The target is a GreA/GreB C-terminal domain-containing protein from Bradyrhizobium: MNTPDGHPIALPPVMLSEADRDRLYAIAISALTNSRRASSASNVLREISRAKIVPDDELPKNVVAVNSHVDVRDNVADTTRQVVLVMPDETSKQPNAVSVLSPLGAALIGLSEGHSVEWCSAIGEPSSVTVLRSTASSARSDRALHERD

The starting binder is an antibody Fv, numbered sequentially along each chain: VH: EVQLLESGGGLVQPGGSLRLSCAASGFTVSNADMSWVRQAPGKGLEWVSSILQGTDSTYYADSVKGRFTISRDNSKNTLYLQMNSLRAEDTAVYYCARGLVVGGIAYTGIGVWGQGTTVTVSS VL: QAVLTQPASLSASPGASASLTCTLRSGVSVRFKHIYWYQQKPGSPPQYLLRYLSDSRKQQGSGVPSRFSGSKDASANAGILLISGLQSEDEADYYCMIEHGDDKVFGGGTKLTVL

Here is the predicted structure of the unmutated complex.
Amino acid sequence: MNTPDGHPIALPPVMLSEADRDRLYAIAISALTNSRRASSASNVLREISRAKIVPDDELPKNVVAVNSHVDVRDNVADTTRQVVLVMPDETSKQPNAVSVLSPLGAALIGLSEGHSVEWCSAIGEPSSVTVLRSTASSARSDRALHERD
Amino acid sequence: EVQLLESGGGLVQPGGSLRLSCAASGFTVSNADMSWVRQAPGKGLEWVSSILQGTDSTYYADSVKGRFTISRDNSKNTLYLQMNSLRAEDTAVYYCARGLVVGGIAYTGIGVWGQGTTVTVSS
Amino acid sequence: QAVLTQPASLSASPGASASLTCTLRSGVSVRFKHIYWYQQKPGSPPQYLLRYLSDSRKQQGSGVPSRFSGSKDASANAGILLISGLQSEDEADYYCMIEHGDDKVFGGGTKLTVL
Repeated sequence: MNTPDGHPIALPPVMLSEADRDRLYAIAISALTNSRRASSASNVLREISRAKIVPDDELPKNVVAVNSHVDVRDNVADTTRQVVLVMPDETSKQPNAVSVLSPLGAALIGLSEGHSVEWCSAIGEPSSVTVLRSTASSARSDRALHERD
Repeated sequence: EVQLLESGGGLVQPGGSLRLSCAASGFTVSNADMSWVRQAPGKGLEWVSSILQGTDSTYYADSVKGRFTISRDNSKNTLYLQMNSLRAEDTAVYYCARGLVVGGIAYTGIGVWGQGTTVTVSS
Repeated sequence: QAVLTQPASLSASPGASASLTCTLRSGVSVRFKHIYWYQQKPGSPPQYLLRYLSDSRKQQGSGVPSRFSGSKDASANAGILLISGLQSEDEADYYCMIEHGDDKVFGGGTKLTVL
């Protein structure tokens, strides 16, 4: 895919843990029949298909995962915000929660710090976000311990 | 009226340490992105470090990572740069800078500059 | 491979226009970047002039004359600072800046001489 002036839009590398690949696949497949979520669900499935999949304990800490706390720069608005990426049914549990099936969540999942996603809307408006920082929450550490059971 | 006043510069030997201060007035330091930018004698501008508004998330240029620490003290409305393991190439005027704020919206680009404080690293 | 490249110097006559370029390296598209511009006079700190992403997303610094304007040349992958109606007080160093990854990156600066 190219910009209107002929410059290619580069896709950043995407990495997912096996656990995140499996749960994202399940919710994305389920969401394809929901007209409000189908576009983001399709985007998540495309990212899964091109992602480097690693064992859960080998996912680098600077990669955005489910439950990561992410400092995001909206490059068009030129502002920053901190979000927590959550599964779709968890958006009310924290004030800055963003669903992995939202347009922003689908753009962020699996990206590394310093990487950006750039695209143009159907009407040609530029859109872009940059991952400034990604940190695992203590909840991810707790979930890893519970998964041993 | 927004003002930024740097202090703490001086002459220091290689390997030494120095802490720069930036006293802010006319705004609360936690409500804007804050940065340090340096300029070596006769050279251009080089970004050193930033701290994001509303959080303690910090960012550093590769050239200073691991040696410099940006911080702020909201009770004193002051930004700091702790500089350790100083080298000759750290010699510069250091500017405190605030992110652009327009209509109550804080942007990531630099909008306001202090007068600078000079750091000289020399044997 | 510098991220931003600016010509080291530029001269123009009083009353004329100067077009200062800020070229992004290959692989970094100007289309997705706000280009920030700063003026620095000798012995003084830089001052913010303006930022430009597009005609609908731009902002002029407070007190900056309207003869300063931003644009882009997409085919050259460059931001442009246009200064029309040049005055002697416009003689200064001019820097562009972008957000790149988690860094802020400045160009090397252009010394504008008004002859």

The site consists of several target strands and their neighbouring loops. Heavy-chain CDR-H2 meets the target's Asp71, Leu132 and Arg133, while CDR-H3 and the light-chain loops surround its Arg73, Val76, Asp78 and Thr79. CDR-L1 also covers a target patch around Pro126. All structures here are computed, and every change in binding is a model's assessment of the interface, not a measurement. Each variant is compared with its parent, the best design so far, and residues without a chain label belong to the target.

Is light-chain E99R a good idea or a bad one for binding? A bad one: predicted binding drops, and the parent stays. In CDR-L3, the glutamate forms a salt bridge with Arg73 but lies near the like charge of Asp78. Arginine reverses this arrangement, pairing with Asp78 and hydrogen bonding to the Asn75 backbone while placing a positive charge beside Arg73. The pose shifts and CDR-H2 loses hydrogen bonds to Asp71 and Arg133, which, with the repulsion, may outweigh the gains.

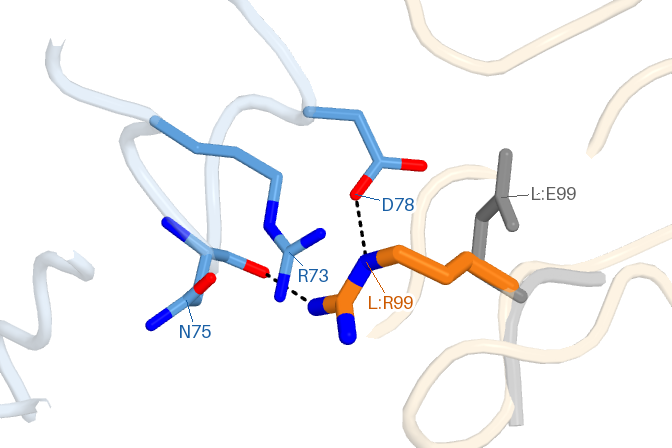
Light-chain E99R with target Arg73, Asn75 and Asp78, the parent laid onto the new pose; old side chains are gray, new ones orange and target residues blue. Only one of the repeated predictions is pictured each time, with dashes for its possible hydrogen bonds; the text follows the consensus of the predictions, so the two can differ.

Would heavy-chain T108K compromise the binder's hold on the target? Yes, the predicted loss is large. This CDR-H3 threonine rests against Arg73 and Thr79 and hydrogen bonds to Asp78, including a link between the two backbones. With lysine, no reliable complex emerges. A long, positive side chain probably fits poorly so close to Arg73.

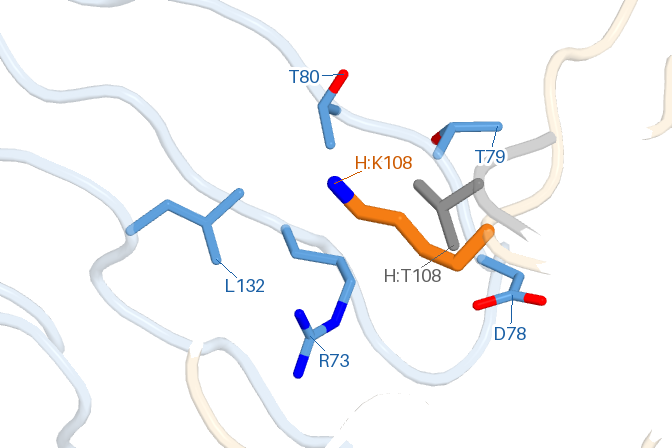
Heavy-chain T108K laid onto the parent's pose, with target Arg73, Asp78, Thr79, Thr80 and Leu132.

Should heavy-chain T55L be avoided? Not necessarily; it is predicted to be neutral, and the parent is retained. The CDR-H2 threonine only grazes Gln82, and leucine merely brushes Asp71 and Gln82. The extra hydrophobic surface apparently finds too little to bury itself against.

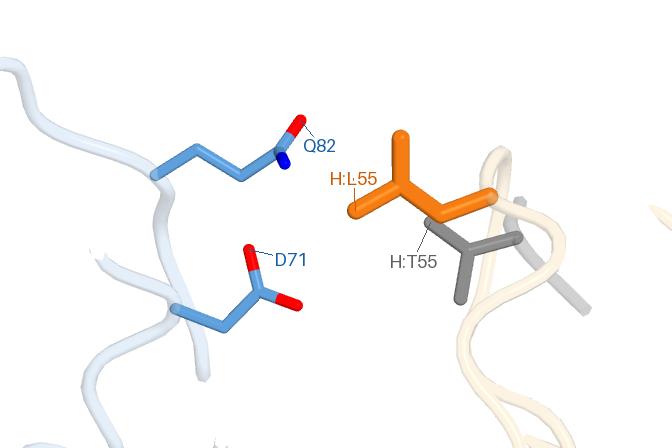
Heavy-chain T55L beside target Asp71 and Gln82.

Is heavy-chain S57K good or bad for binding? Bad, with a steep fall in predicted affinity. The CDR-H2 serine hydrogen bonds to Asp71. Lysine might seem a natural partner for that acid, yet the variant cannot be placed on the target with confidence. Arg133 is also nearby, so a long cation may meet repulsion as well as attraction.

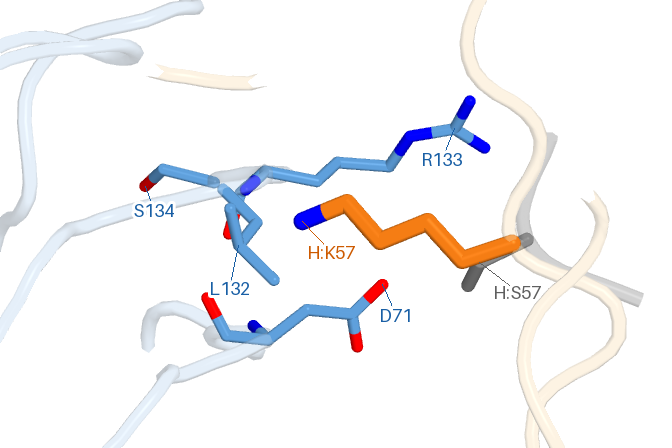
Heavy-chain S57K laid onto the parent's pose, with target Asp71, Leu132, Arg133 and Ser134.

Is light-chain H34F likely to loosen the binder's grip? Yes, the modelled grip is far weaker. The CDR-L1 histidine hydrogen bonds to the Val76 backbone and lies against Asp78. Phenylalanine keeps a ring but has no nitrogen to make that bond, a plausible reason why the variant has no dependable binding pose.

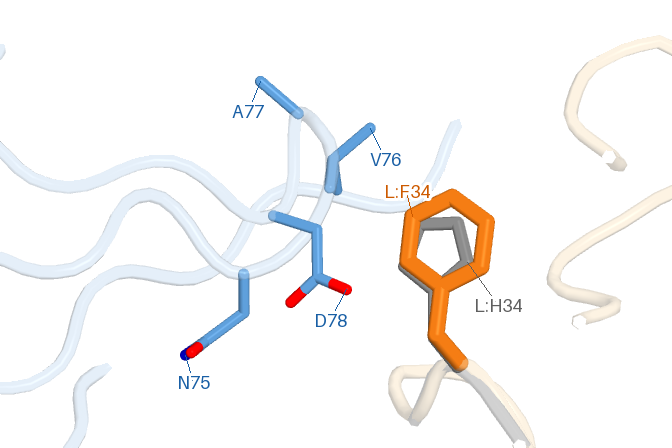
Light-chain H34F laid onto the parent's pose, with target Asn75, Val76, Ala77 and Asp78.

Should a designer avoid light-chain L53F? No, it boosts predicted binding, and this variant becomes the parent. The CDR-L2 leucine contacts only Val76, whereas phenylalanine reaches both Val76 and Pro126. Bridging two nonpolar side chains with one broad ring seems to be worth more than the contact that light-chain Phe32 loses with Cys120.

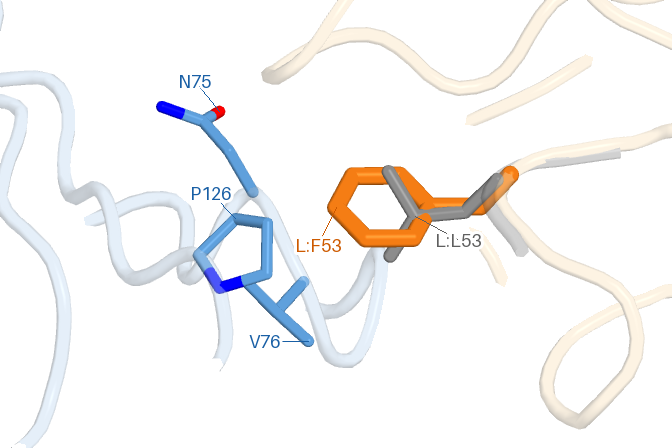
Light-chain L53F with target Asn75, Val76 and Pro126.

Light-chain E99G: good idea or bad? Neither, really. Predicted binding holds steady and the parent is unchanged. Glycine gives up the salt bridge and nearly all contact with Arg73, but it also removes a negative charge beside Asp78, against which heavy-chain Thr108 now settles. The loss and the relief may roughly cancel.

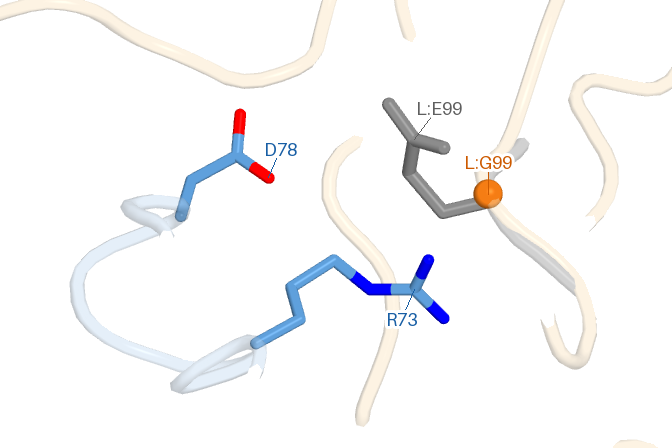
Light-chain E99G with target Arg73 and Asp78.

Would light-chain G101S weaken the hold on the target? Unlikely; the computed hold is about the same, so glycine stays. This CDR-L3 position bonds to Arg73 through its backbone, which serine can do too. Serine adds a hydrogen bond to the Gly114 backbone, but that may only repay the cost of displacing water.

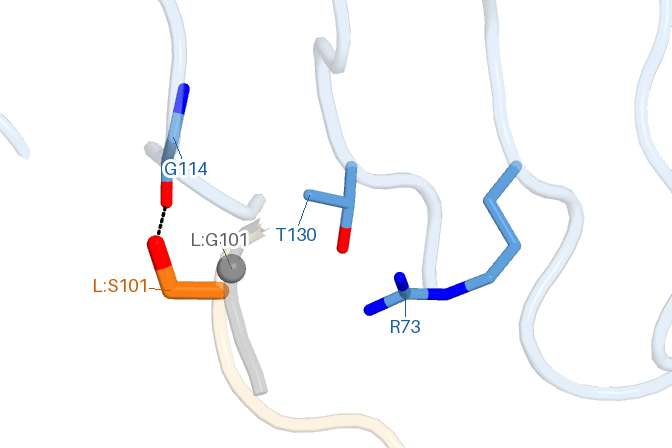
Light-chain G101S with target Arg73, Gly114 and Thr130.

Should the pairing of light-chain F53Y and light-chain R57I be avoided? Yes, predicted binding drops sharply. In the parent, both CDR-L2 residues lean on Val76, and the phenylalanine also meets Pro126. The variant yields no trustworthy pose. The added hydroxyl may suit that nonpolar patch poorly, or branched isoleucine may lack arginine's reach, but the two effects cannot be separated.

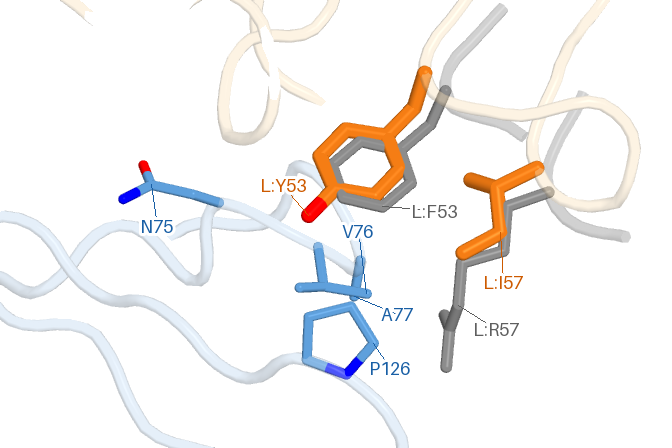
Light-chain F53Y and R57I with target Asn75, Val76, Ala77 and Pro126.

Is light-chain E99H a good move or a bad one? A good one: predicted affinity rises, making this the new parent. Histidine forfeits the salt bridge but stays against Arg73, without putting a negative charge near Asp78. Heavy-chain Thr108 gains packing against Asp78, while heavy-chain Tyr59 loses it with Arg133. A largely neutral side chain seems to suit a spot between opposite charges, provided it offers more contact than glycine does.

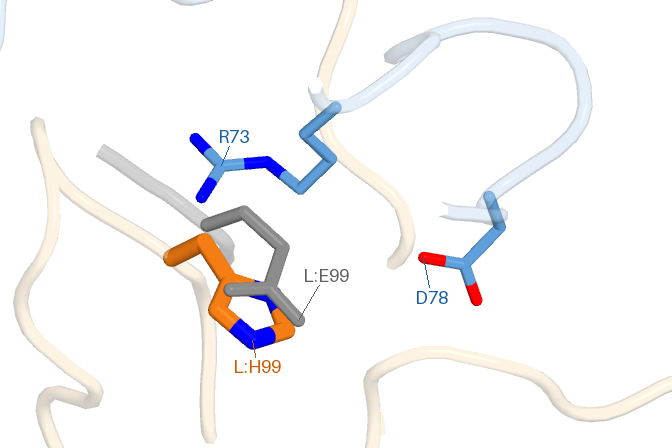
Light-chain E99H with target Arg73 and Asp78.

Would heavy-chain T55D together with light-chain Y36N compromise binding? Yes, it is expected to be much weaker, and neither is kept. Aspartate turns a glancing CDR-H2 contact into a like charge beside Asp71. In CDR-L1, tyrosine hydrogen bonds to Asp78 and packs against it, while the shorter asparagine makes no lasting target contact. New CDR-H3 backbone bonds to Asp78 do not make up the difference, and either replacement could be responsible.

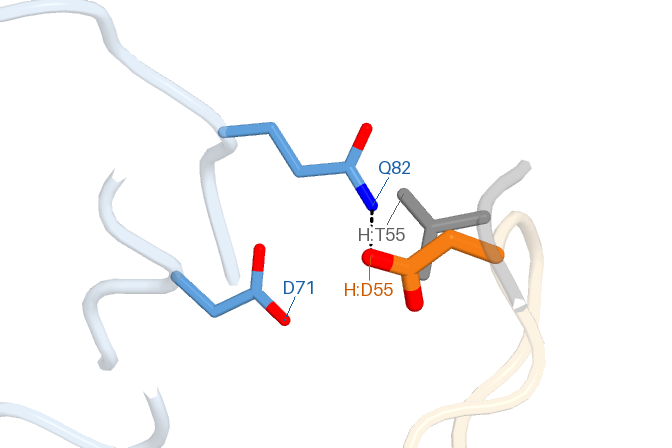
Heavy-chain T55D with target Asp71 and Gln82.

Is light-chain H34A one to avoid? Yes, modelled binding falls a long way. Alanine loses the hydrogen bond to the Val76 backbone and only skims Asn75 and Asp78. Light-chain Arg51 picks up similar contacts without rescuing the variant. Since phenylalanine also fares badly, this position probably needs histidine's combination of shape and polarity.

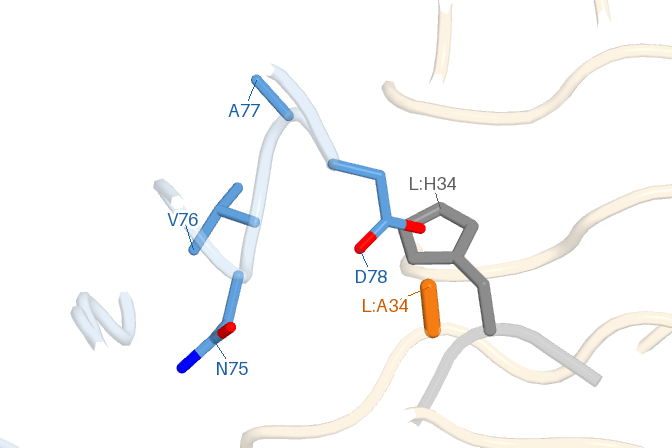
Light-chain H34A with target Asn75, Val76, Ala77 and Asp78.

Is it a good or a bad idea to combine heavy-chain S57E with light-chain R31E? A bad idea: predicted binding is far poorer, with no credible pose. The parent's serine bonds to Asp71, so glutamate would bring one acid up to another. The CDR-L1 arginine has only faint contacts with Asn2, Cys120 and Pro126. That makes the heavy-chain replacement the likelier culprit, although it is not tested alone.

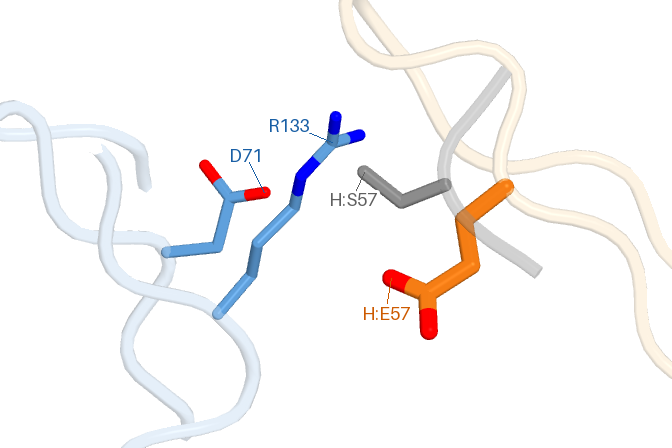
Heavy-chain S57E with target Asp71 and Arg133.

Would heavy-chain S57H plus light-chain D102A loosen the hold? Unlikely; the hold is predicted to tighten, and both replacements pass into the parent. Histidine preserves the hydrogen bond to Asp71 and adds packing against Asp71 and Arg133, though heavy-chain Thr58 loses its backbone bond to Arg133. In CDR-L3, alanine removes a charge from a position that hardly meets the target before or after. The contacts point toward histidine, but the gain can be credited only to the pair.

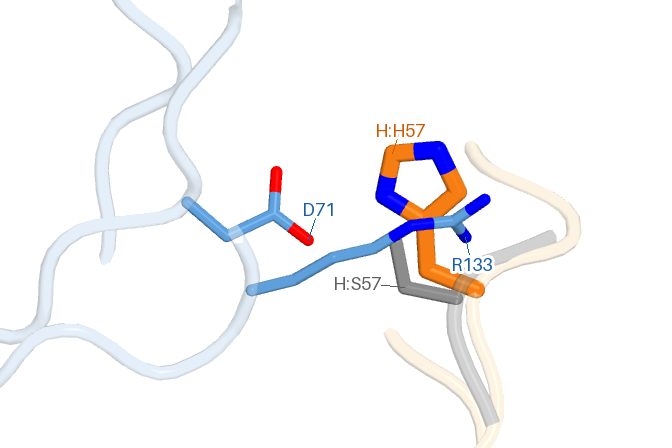
Heavy-chain S57H with target Asp71 and Arg133.

Should heavy-chain L52K with light-chain G101Y be avoided? Yes, computed binding drops, so the parent stands. The CDR-H2 leucine lies against Asp71, whereas lysine contacts Leu132, and heavy-chain Tyr59 trades its hydrogen bond to Asp71 for one to the Leu132 backbone. The new CDR-L3 tyrosine keeps the backbone bond to Arg73 and adds contact with Ser116. Reduced engagement of Asp71 may explain the decline, but neither replacement is isolated.

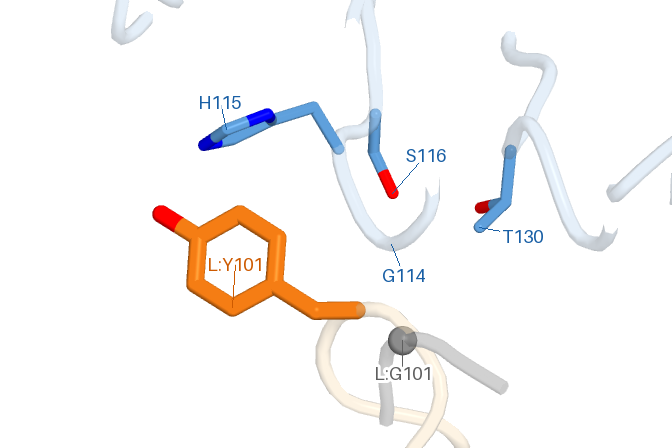
Light-chain G101Y with target Gly114, His115, Ser116 and Thr130.

Is light-chain H99L good or bad for binding? Neither; predicted binding is about level, and histidine remains. Leucine also rests against Arg73, supporting the idea that uncharged packing is what counts here. Heavy-chain Thr108 loses its Arg73 contact and its hydrogen bonds to Asp78, light-chain Lys33 comes near the like charge of Arg73, and heavy-chain Leu52 gains contact with Thr80. The contacts do not explain why this costs so little.

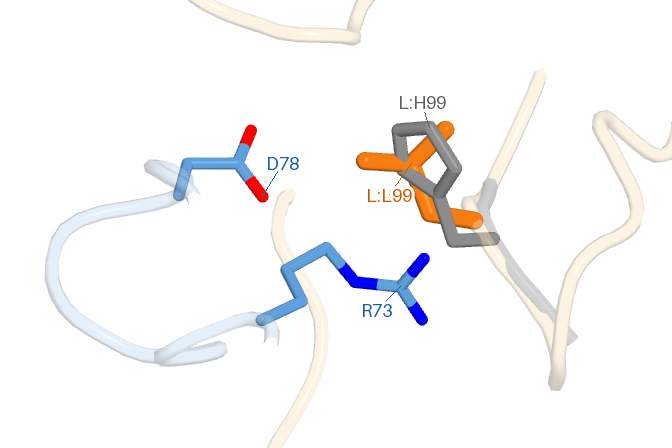
Light-chain H99L with target Arg73 and Asp78.

Would light-chain Y36F and light-chain F53T together compromise the binder's grip? Yes, the predicted grip weakens greatly, and both are set aside. Without tyrosine's hydroxyl, the CDR-L1 ring cannot hydrogen bond to Asp78 and scarcely reaches it. In CDR-L2, threonine gives up the packing against Val76 and Pro126. Light-chain Arg51 also loses its salt bridge to Asp78, and light-chain Phe32 its contacts with Ser127 and Ser128. Both replacements plausibly contribute, in unknown shares.

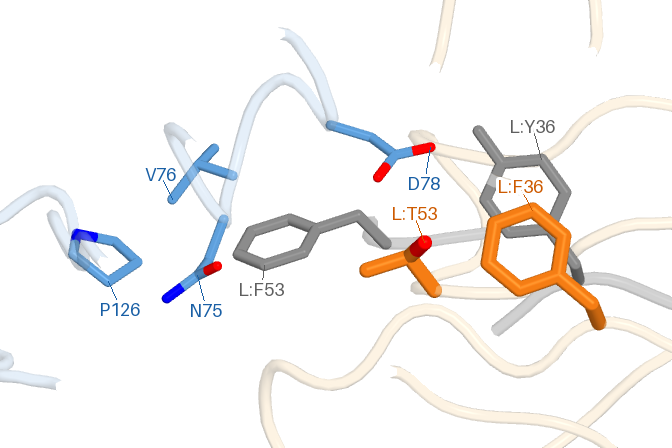
Light-chain F53T and Y36F with target Asn75, Val76, Asp78 and Pro126.

The best design carries heavy-chain S57H and light-chain L53F, E99H and D102A. Its interface is modelled with confidence, and it is predicted to bind far better than the start: VH: EVQLLESGGGLVQPGGSLRLSCAASGFTVSNADMSWVRQAPGKGLEWVSSILQGTDHTYYADSVKGRFTISRDNSKNTLYLQMNSLRAEDTAVYYCARGLVVGGIAYTGIGVWGQGTTVTVSS VL: QAVLTQPASLSASPGASASLTCTLRSGVSVRFKHIYWYQQKPGSPPQYLLRYFSDSRKQQGSGVPSRFSGSKDASANAGILLISGLQSEDEADYYCMIHHGADKVFGGGTKLTVL

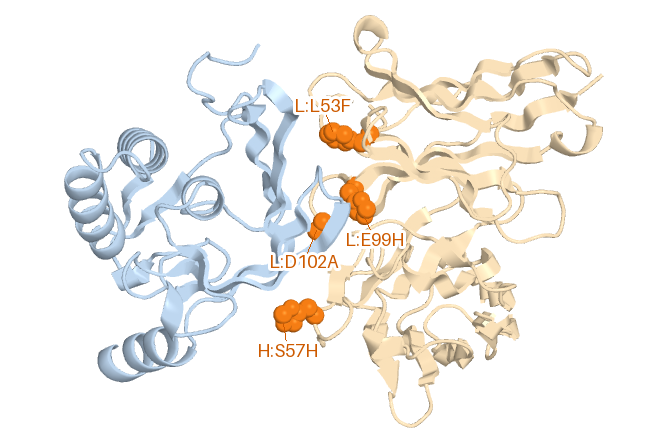
The final complex, with the target pale blue, the binder pale orange and side chains that differ from the start as orange spheres.

The predictions favor a binder that surrounds the target's Asp78 with polar partners: heavy-chain Thr108 and light-chain His34, Tyr36 and Arg51, the last from the framework. Beside Arg73, they favor a neutral side chain large enough to pack, histidine or leucine, at light-chain position 99. Aromatic rings cover the adjoining surface, with light-chain Phe53 spanning Val76 and Pro126 and light-chain Phe32 lying over Pro126 to Ser128. At Asp71, the preferred arrangement combines packing by heavy-chain Leu52 with hydrogen bonds from heavy-chain His57 and Tyr59.

The predictions disfavor new charges where the target's acids and bases sit side by side, as at heavy-chain positions 57 and 108 and light-chain position 99. Variants that strip the hydrogen-bonding groups from light-chain His34 or Tyr36 also fare badly, though the latter is changed only alongside other replacements. Leucine at heavy-chain position 55 and serine at light-chain position 101 are tolerated but bring no predicted gain.